Client: What is the target?

Consultant: The sulfur carrier subunit of molybdopterin synthase, from cyanobacteria. The site spans strands and neighbouring loops, with a hydrophobic patch bordered by charged residues.

Client: Here is the target sequence: MPEPISITVKLFAIYQEAYGQPEVQWQFSEGATVGAVRDRALAEHPKLEAWRDRTRLGLNLQFVADDTPLKDGDEVVLIPPVSGG

And the starting nanobody, my first baseline: QVKLQESGGGLVQPGGSLRLSCASSVPVSSLFGVGWYRQAPGKQRELVAGITNEGRTFYADSVKGRFTISRDDAKNTVFLQMNSLTTEDTAVYYCNALVITDYGPAQYWGQGTQVTVSS

Predicted structure:
């Protein structure tokens, strides 16, 4: 069996509100990609589905394609569009 | 806006060391993260090292163990210590700041500093 990988997920705006905290630690199967992080957030909080296509994904300070592989210890940032205040 | 100024590049022999500096016009602690990128002739720009506002560091595999990124909040400066340099490290090195704003993410780039490793 592949070992799970542990990912730090940084949450902003509507994601931070939905989870009630700025950061979570999540595990994924080996071979998971960055897009799986957004998929999980939207599966756990379906009201956020409208933001799927406008959520930027950062991986270790870089903006990357959804199919970029994750590694154990990676940091993913979920960045939704932000309305002006 | 964030203004970044790189310094410390130059000509060095293989096996040598250089220390690059990236001075920020705003407190470095206010940036989500700072990265050093490099671009060699004919190649795409690549992330070499990064450091977050929480002090977490990231390195490209090609530089692990040789390069160290660090941050001095009092000087508003991020450093890249480059040891055991080879000709393959020859590139223009750019500092990049990532900020998460109310209008989304924003990146700011410096002008770059040339590093040349040659005998």
């Amino acid at each position: 069996m592949p070992e799970p990988i542990s990912i730090t997920v940084k949450l902003f705006a509507i994601y931070q509100e939905a989870y009630g905290q700025p950061e979570v630690q999540w595990q994924f199967s080996e071979g998971a990609t960055v897009g799986a992080v957004r998929d999980r957030a939207l599966a756990e909080h379906p009201k956020l589905e409208a933001w799927r296509d406008r959520t930027r994904l950062g991986l270790n300070l870089q903006f990357v394609a959804d199919d970029t592989p994750l590694k154990d210890g990676d940091e993913v940032v979920l960045i939704p569009p932000v309305s002006g205040g | 806006q964030v203004k970044l100024q790189e310094s410390g590049g130059g000509l060095v022999q293989p096996g040598g060391s250089l220390r690059l500096s990236c001075a920020s016009s705003v407190p470095v602690s206010s940036l989500f993260g700072v990265g050093w990128y490099r671009q060699a002739p004919g190649k795409q720009r690549e992330l070499v090292a990064g450091i977050t506002n929480e002090g977490r560091t990231f390195y490209a595999d090609s530089v692990k163990g040789r390069f160290t990124i660090s941050r001095d909040d009092a000087k508003n400066t991020v450093f890249l210590q480059m040891n055991s340099l080879t000709t393959e490290d020859t590139a223009v090195y750019y500092c990049n700041a990532l900020v998460i704003t109310d209008y989304g993410p924003a990146q700011y780039w410096g002008q770059g500093t040339q590093v040349t490793v040659s005998s």

Consultant: Numbering runs sequentially along each chain, without an antibody scheme. The target's patch includes F12, L61, F63, V77, I79 and V82, with K10, E23 and E75 alongside. Every structure and outcome here is computed, with nothing measured.

Client: What about R56P/F58W in the nanobody's CDR2? R56 forms a salt bridge with target E75, and F58 rests against target N60, L61 and E75.

Consultant: Predicted binding is much weaker, and no reliable pose emerges. Proline removes the charge and restricts the backbone while tryptophan adds bulk, so either could be responsible.

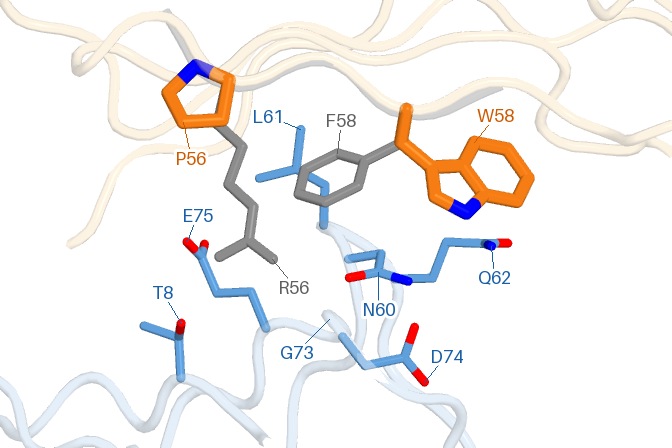
R56P/F58W overlaid on the earlier pose near target N60, L61 and E75, with old side chains gray, new ones orange and target residues blue. The close-ups each come from a single predicted structure, whose polar contacts are dashed; a bond that most other predictions lack is treated as absent in the text.

Client: And T52S? This CDR2 threonine sits against target L61.

Consultant: It comes out behind in the prediction. Serine only grazes L61, and binder E54 now lies near the like-charged target E75. Threonine's methyl group probably supplies useful packing.

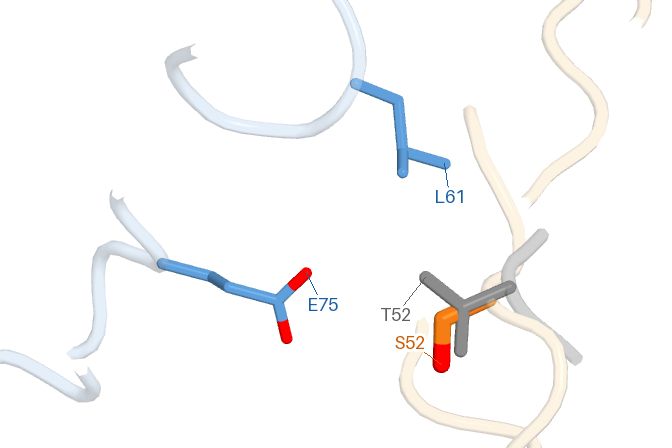
T52S beside target L61 and E75.

Client: Next is V34I/I100V. In CDR1, V34 brushes target L61; in CDR3, I100 packs against target F12 and I79.

Consultant: Computed binding goes down, with no dependable pose. Shortening I100 may loosen its packing, though the larger residue at 34 could also matter.

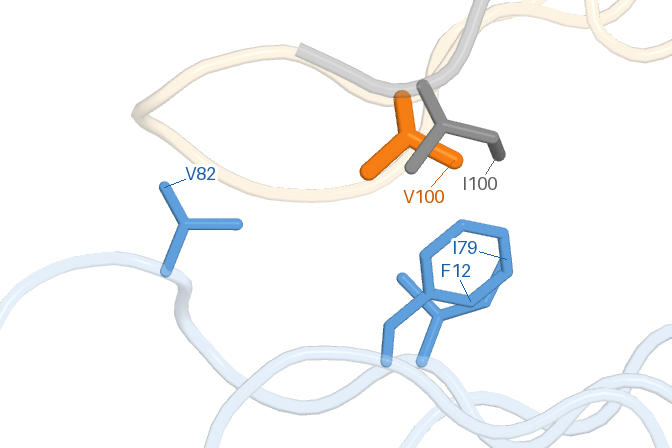
I100V with target F12, I79 and V82.

Client: How about F58W/Y103V? F58 lies on target N60, L61 and E75, while CDR3's Y103 just reaches target V82.

Consultant: This mutant falls far behind in the prediction, its placement uncertain. Both F58W mutants fare badly, suggesting tryptophan fits poorly, although neither isolates it.

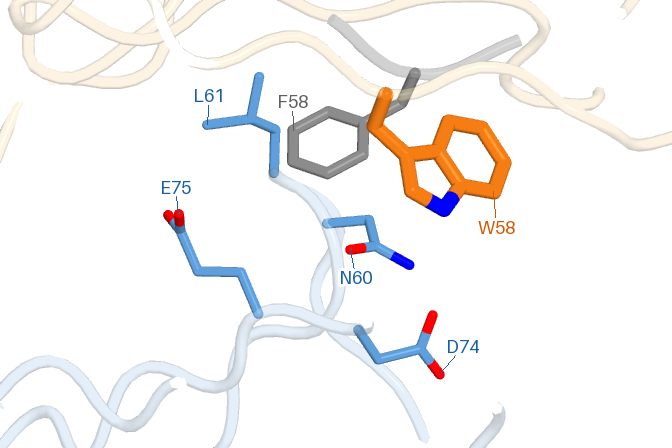
F58W near target N60, L61 and E75.

Client: What does T101N do? That CDR3 threonine skims target V82.

Consultant: Predicted binding is stronger, making this the baseline. N101 has no lasting target contact, so contacts don't explain the gain. Asparagine may suit the loop's shape.

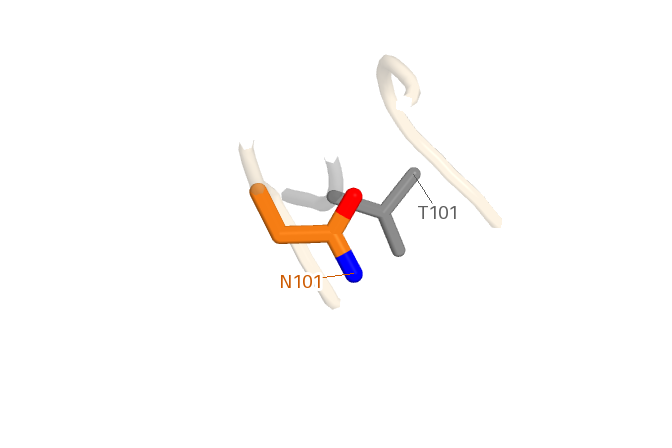
T101N, with no target residue close enough to draw.

Client: Then I100L/G104V in CDR3? I100 leans on target F12 and I79, and G104 grazes target V82.

Consultant: Computed binding drops. V104 packs against V82, but L100 keeps F12 and loses I79. Isoleucine's branching may fit this patch better than leucine's.

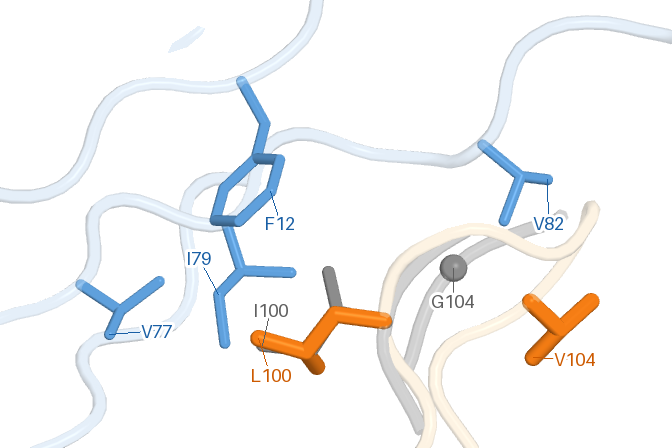
I100L/G104V with target F12, I79 and V82.

Client: Consider G50W/E54A in CDR2. G50 is in slight contact with target L61; E54 pairs with target K10 but sits near the acidic E23 and E75.

Consultant: Predicted binding is far weaker, without a trustworthy pose. Tryptophan may crowd L61, and alanine gives up the salt bridge, perhaps outweighing any relief from repulsion.

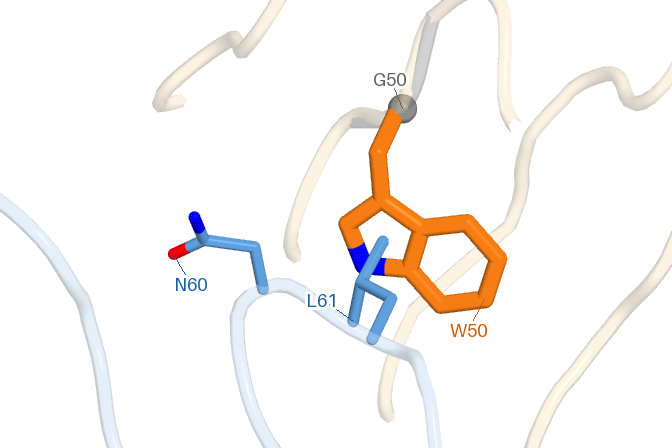
G50W overlaid on the earlier pose near target N60 and L61.

Client: And G33Y/T52R? CDR1's G33 lightly touches target L61, and T52 packs against it.

Consultant: Computed binding goes down sharply, and the pose is unreliable. Two much larger side chains plausibly leave too little room for L61.

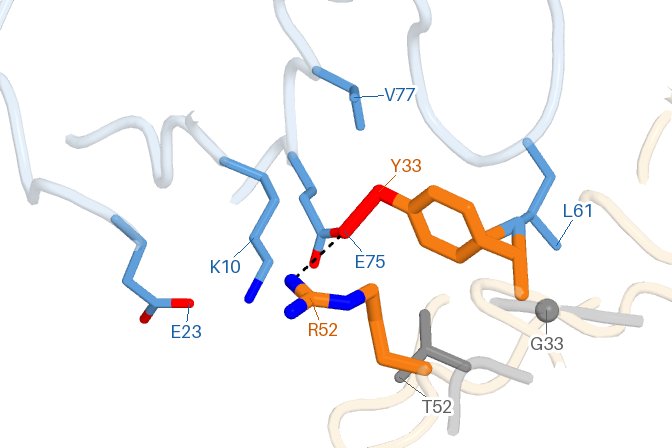
G33Y/T52R around target K10, L61 and E75.

Client: What about G104L/P105V? G104 brushes target V82, and P105 lies against the target's R56, F63 and I79.

Consultant: It comes out ahead in the prediction and becomes the baseline. L104 still only brushes V82, while V105 keeps proline's partners and adds V82. Binder D102 gains a backbone-to-backbone hydrogen bond with target S83. Broader packing or a reshaped loop could explain it, but neither substitution is isolated.

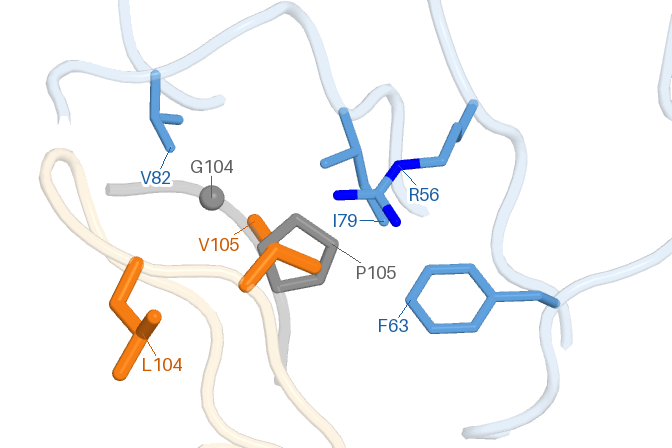
G104L/P105V with target R56, F63, I79 and V82.

Client: How does L98F fare? This CDR3 leucine contacts target L61 and F63.

Consultant: Predicted binding is weaker. F98 keeps both partners, and binder Y37 gains a hydrogen bond to L61's backbone. However, binder V105 loses F63, and binder E54 approaches target E75. The ring seems to disturb its neighbours.

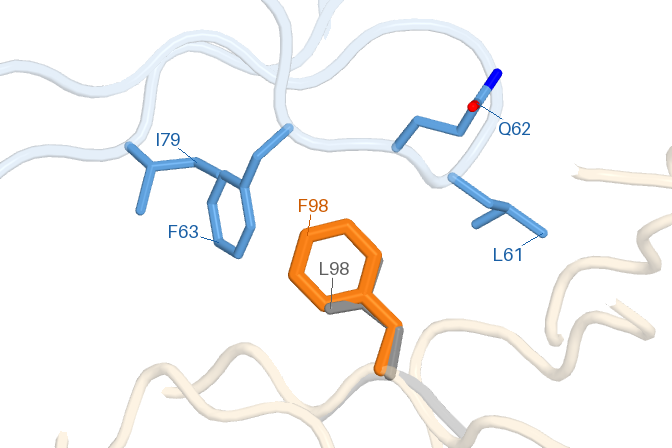
L98F beside target L61 and F63.

Client: And I100F/D102F in CDR3? I100 packs on target F12 and I79; D102 hydrogen-bonds to the backbones of target A13 and S83.

Consultant: The prediction puts it far behind. F100 trades F12 for V77 while keeping I79, and F102 merely skims V82 and S83. Shifted packing and lost hydrogen bonds probably both cost something.

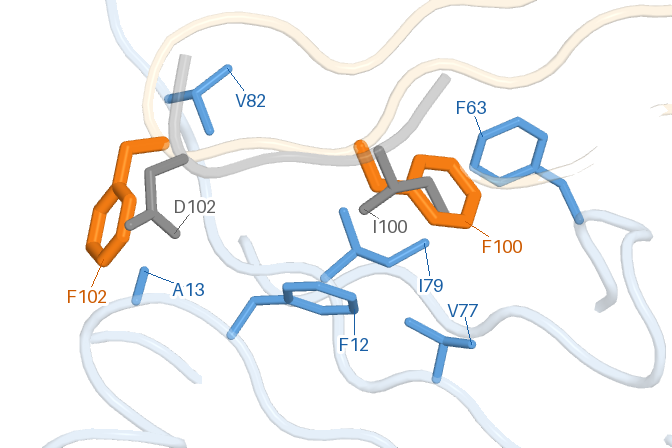
I100F/D102F near target F12, A13, V77 and I79.

Client: Take F32Y/R56K. CDR1's F32 touches target K10, F12, L61 and V77, and binder R56 has its salt bridge to target E75.

Consultant: Computed binding goes up, and both substitutions join the baseline. Y32 loses F12 but hydrogen-bonds to E75. K56 packs against E75 and hydrogen-bonds to target G73's backbone. Together they apparently more than replace the salt bridge.

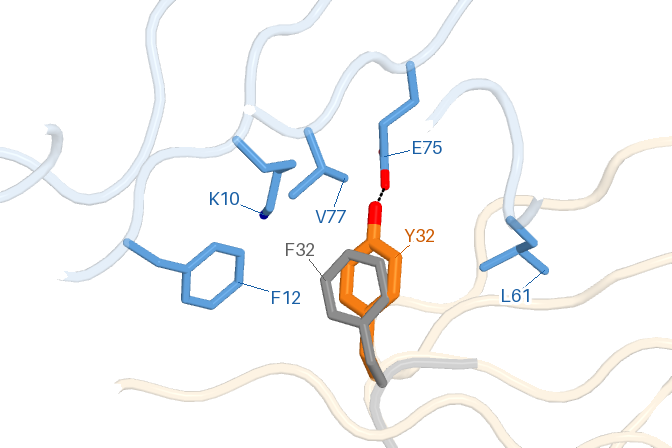
F32Y among target K10, F12, L61, E75 and V77.

Client: What of I51D/D102E? CDR2's I51 grazes target L61, and D102 hydrogen-bonds to target A13's backbone.

Consultant: Predicted binding is much weaker. D51 still grazes L61, E102 loses the bond and just reaches target V82, and binder Y32 regains target F12. Position 51 usually faces a nanobody's core, where a charge could be disruptive.

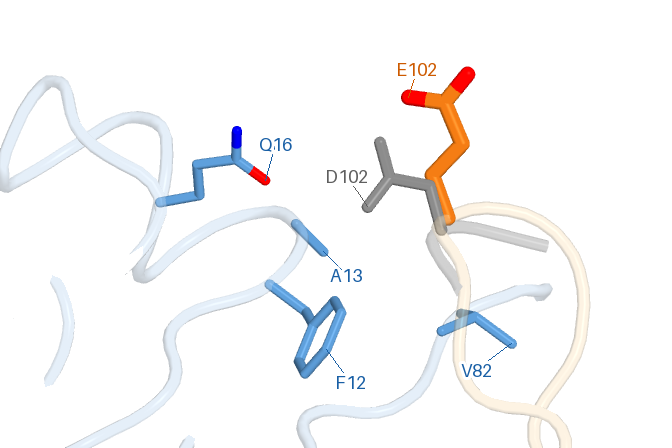
D102E near target A13 and V82.

Client: And I51L/F58Y? I51 has that light touch on target L61, while F58 covers target N60, L61 and E75.

Consultant: This comes out behind in the prediction. L51 touches as lightly as before; Y58 hydrogen-bonds to N60 but leaves E75. Binder Y32 picks up target F12, binder K56 loses E75, and binder E54 nears that acid. The rearrangement around E75 may outweigh the new bond.

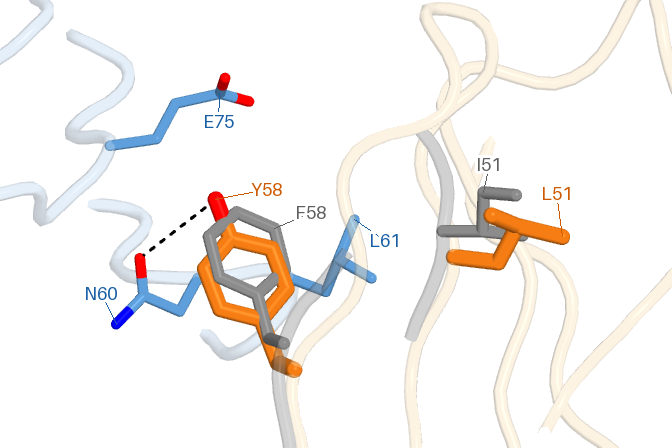
I51L/F58Y with target N60, L61 and E75.

Client: How about Y103W/L104W? Both old residues skim target V82, and Y103 also brushes target S83 and G84.

Consultant: Computed binding falls. The tryptophans make the same faint contacts, while binder V105 loses target F63. The bulk probably shifts CDR3 without adding packing.

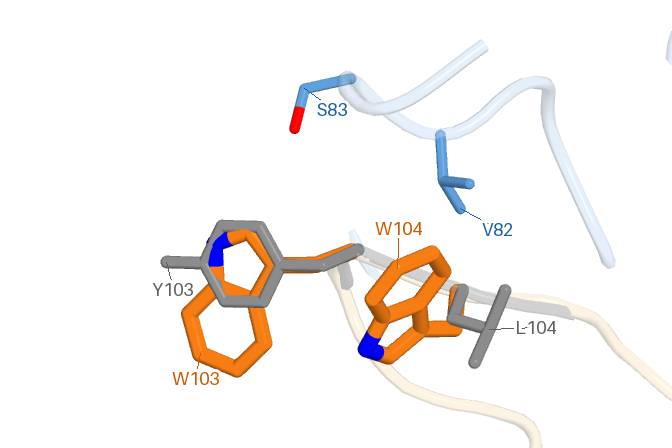
Y103W/L104W beside target V82 and S83.

Client: What happens with Y32W/D102E? Y32 packs against target K10, L61 and V77 and hydrogen-bonds to E75; D102 bonds to target A13's backbone.

Consultant: Predicted binding is about unchanged, so the baseline stays. W32 keeps only K10 and V77, binder K56 loses E75, and E102 exchanges A13 for a backbone-to-backbone bond with target S83, which may compensate. D102E being tolerated here points toward I51D as the earlier problem.

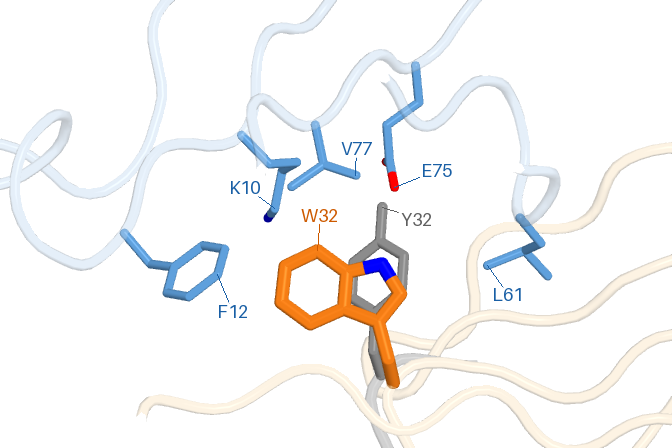
Y32W near target K10, L61, E75 and V77.

Client: And Y103W/V105R? Y103 grazes target V82, S83 and G84, and V105 sits against target F63, I79 and V82.

Consultant: Computed binding goes down steeply. W103 grazes only V82. R105 keeps I79 and V82 and adds target P80, including a hydrogen bond to its backbone, but loses F63. Binder D102 loses its bond to target A13. A long, charged side chain probably suits this hydrophobic spot poorly.

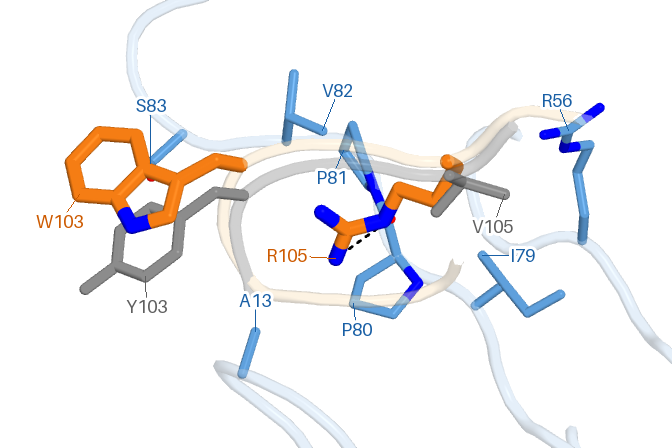
Y103W/V105R near target I79, P80 and V82.

Client: Which design is best overall?

Consultant: The one carrying F32Y/R56K/T101N/G104L/P105V. Its predicted binding is much stronger than the start's, with moderate confidence in the modelled interface.

Its sequence is: QVKLQESGGGLVQPGGSLRLSCASSVPVSSLYGVGWYRQAPGKQRELVAGITNEGKTFYADSVKGRFTISRDDAKNTVFLQMNSLTTEDTAVYYCNALVINDYLVAQYWGQGTQVTVSS

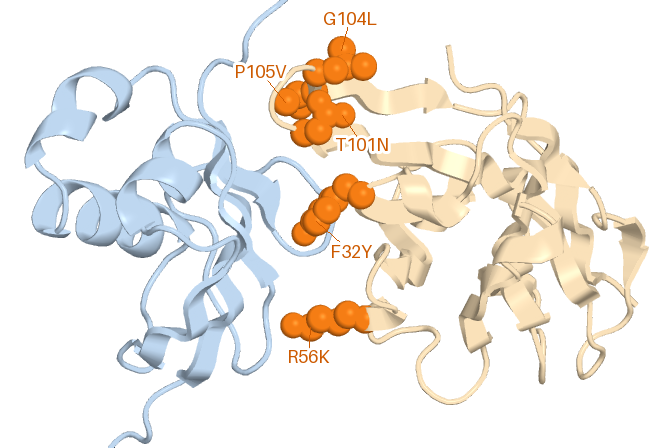
The final complex, with the target pale blue, the binder pale orange and side chains differing from the start as orange spheres.

Client: So what does this target want from a binder?

Consultant: The predictions favor medium-sized aliphatic side chains on its hydrophobic patch: binder L98 against target L61 and F63, I100 against F12, V77 and I79, and V105 against F63, I79 and V82. Binder Q107 and framework L47 add packing on target F63 and Q62, though neither is varied.

Around target L61, they favor an aromatic at binder 32, threonine at 52 and phenylalanine at 58. At the polar rim, binder Y32 and K56 engage target E75, binder E54 pairs with target K10, and binder D102 bonds to target A13's backbone. Asparagine is preferred to threonine at binder 101, despite making no steady contact.

The predictions discourage bulk at binder 33, 50, 52 and 98, tryptophan at 58, 103 and 104, charge at 51 or 105, and replacing I100. Most of these warnings come from paired substitutions, so the blame on any single position is tentative.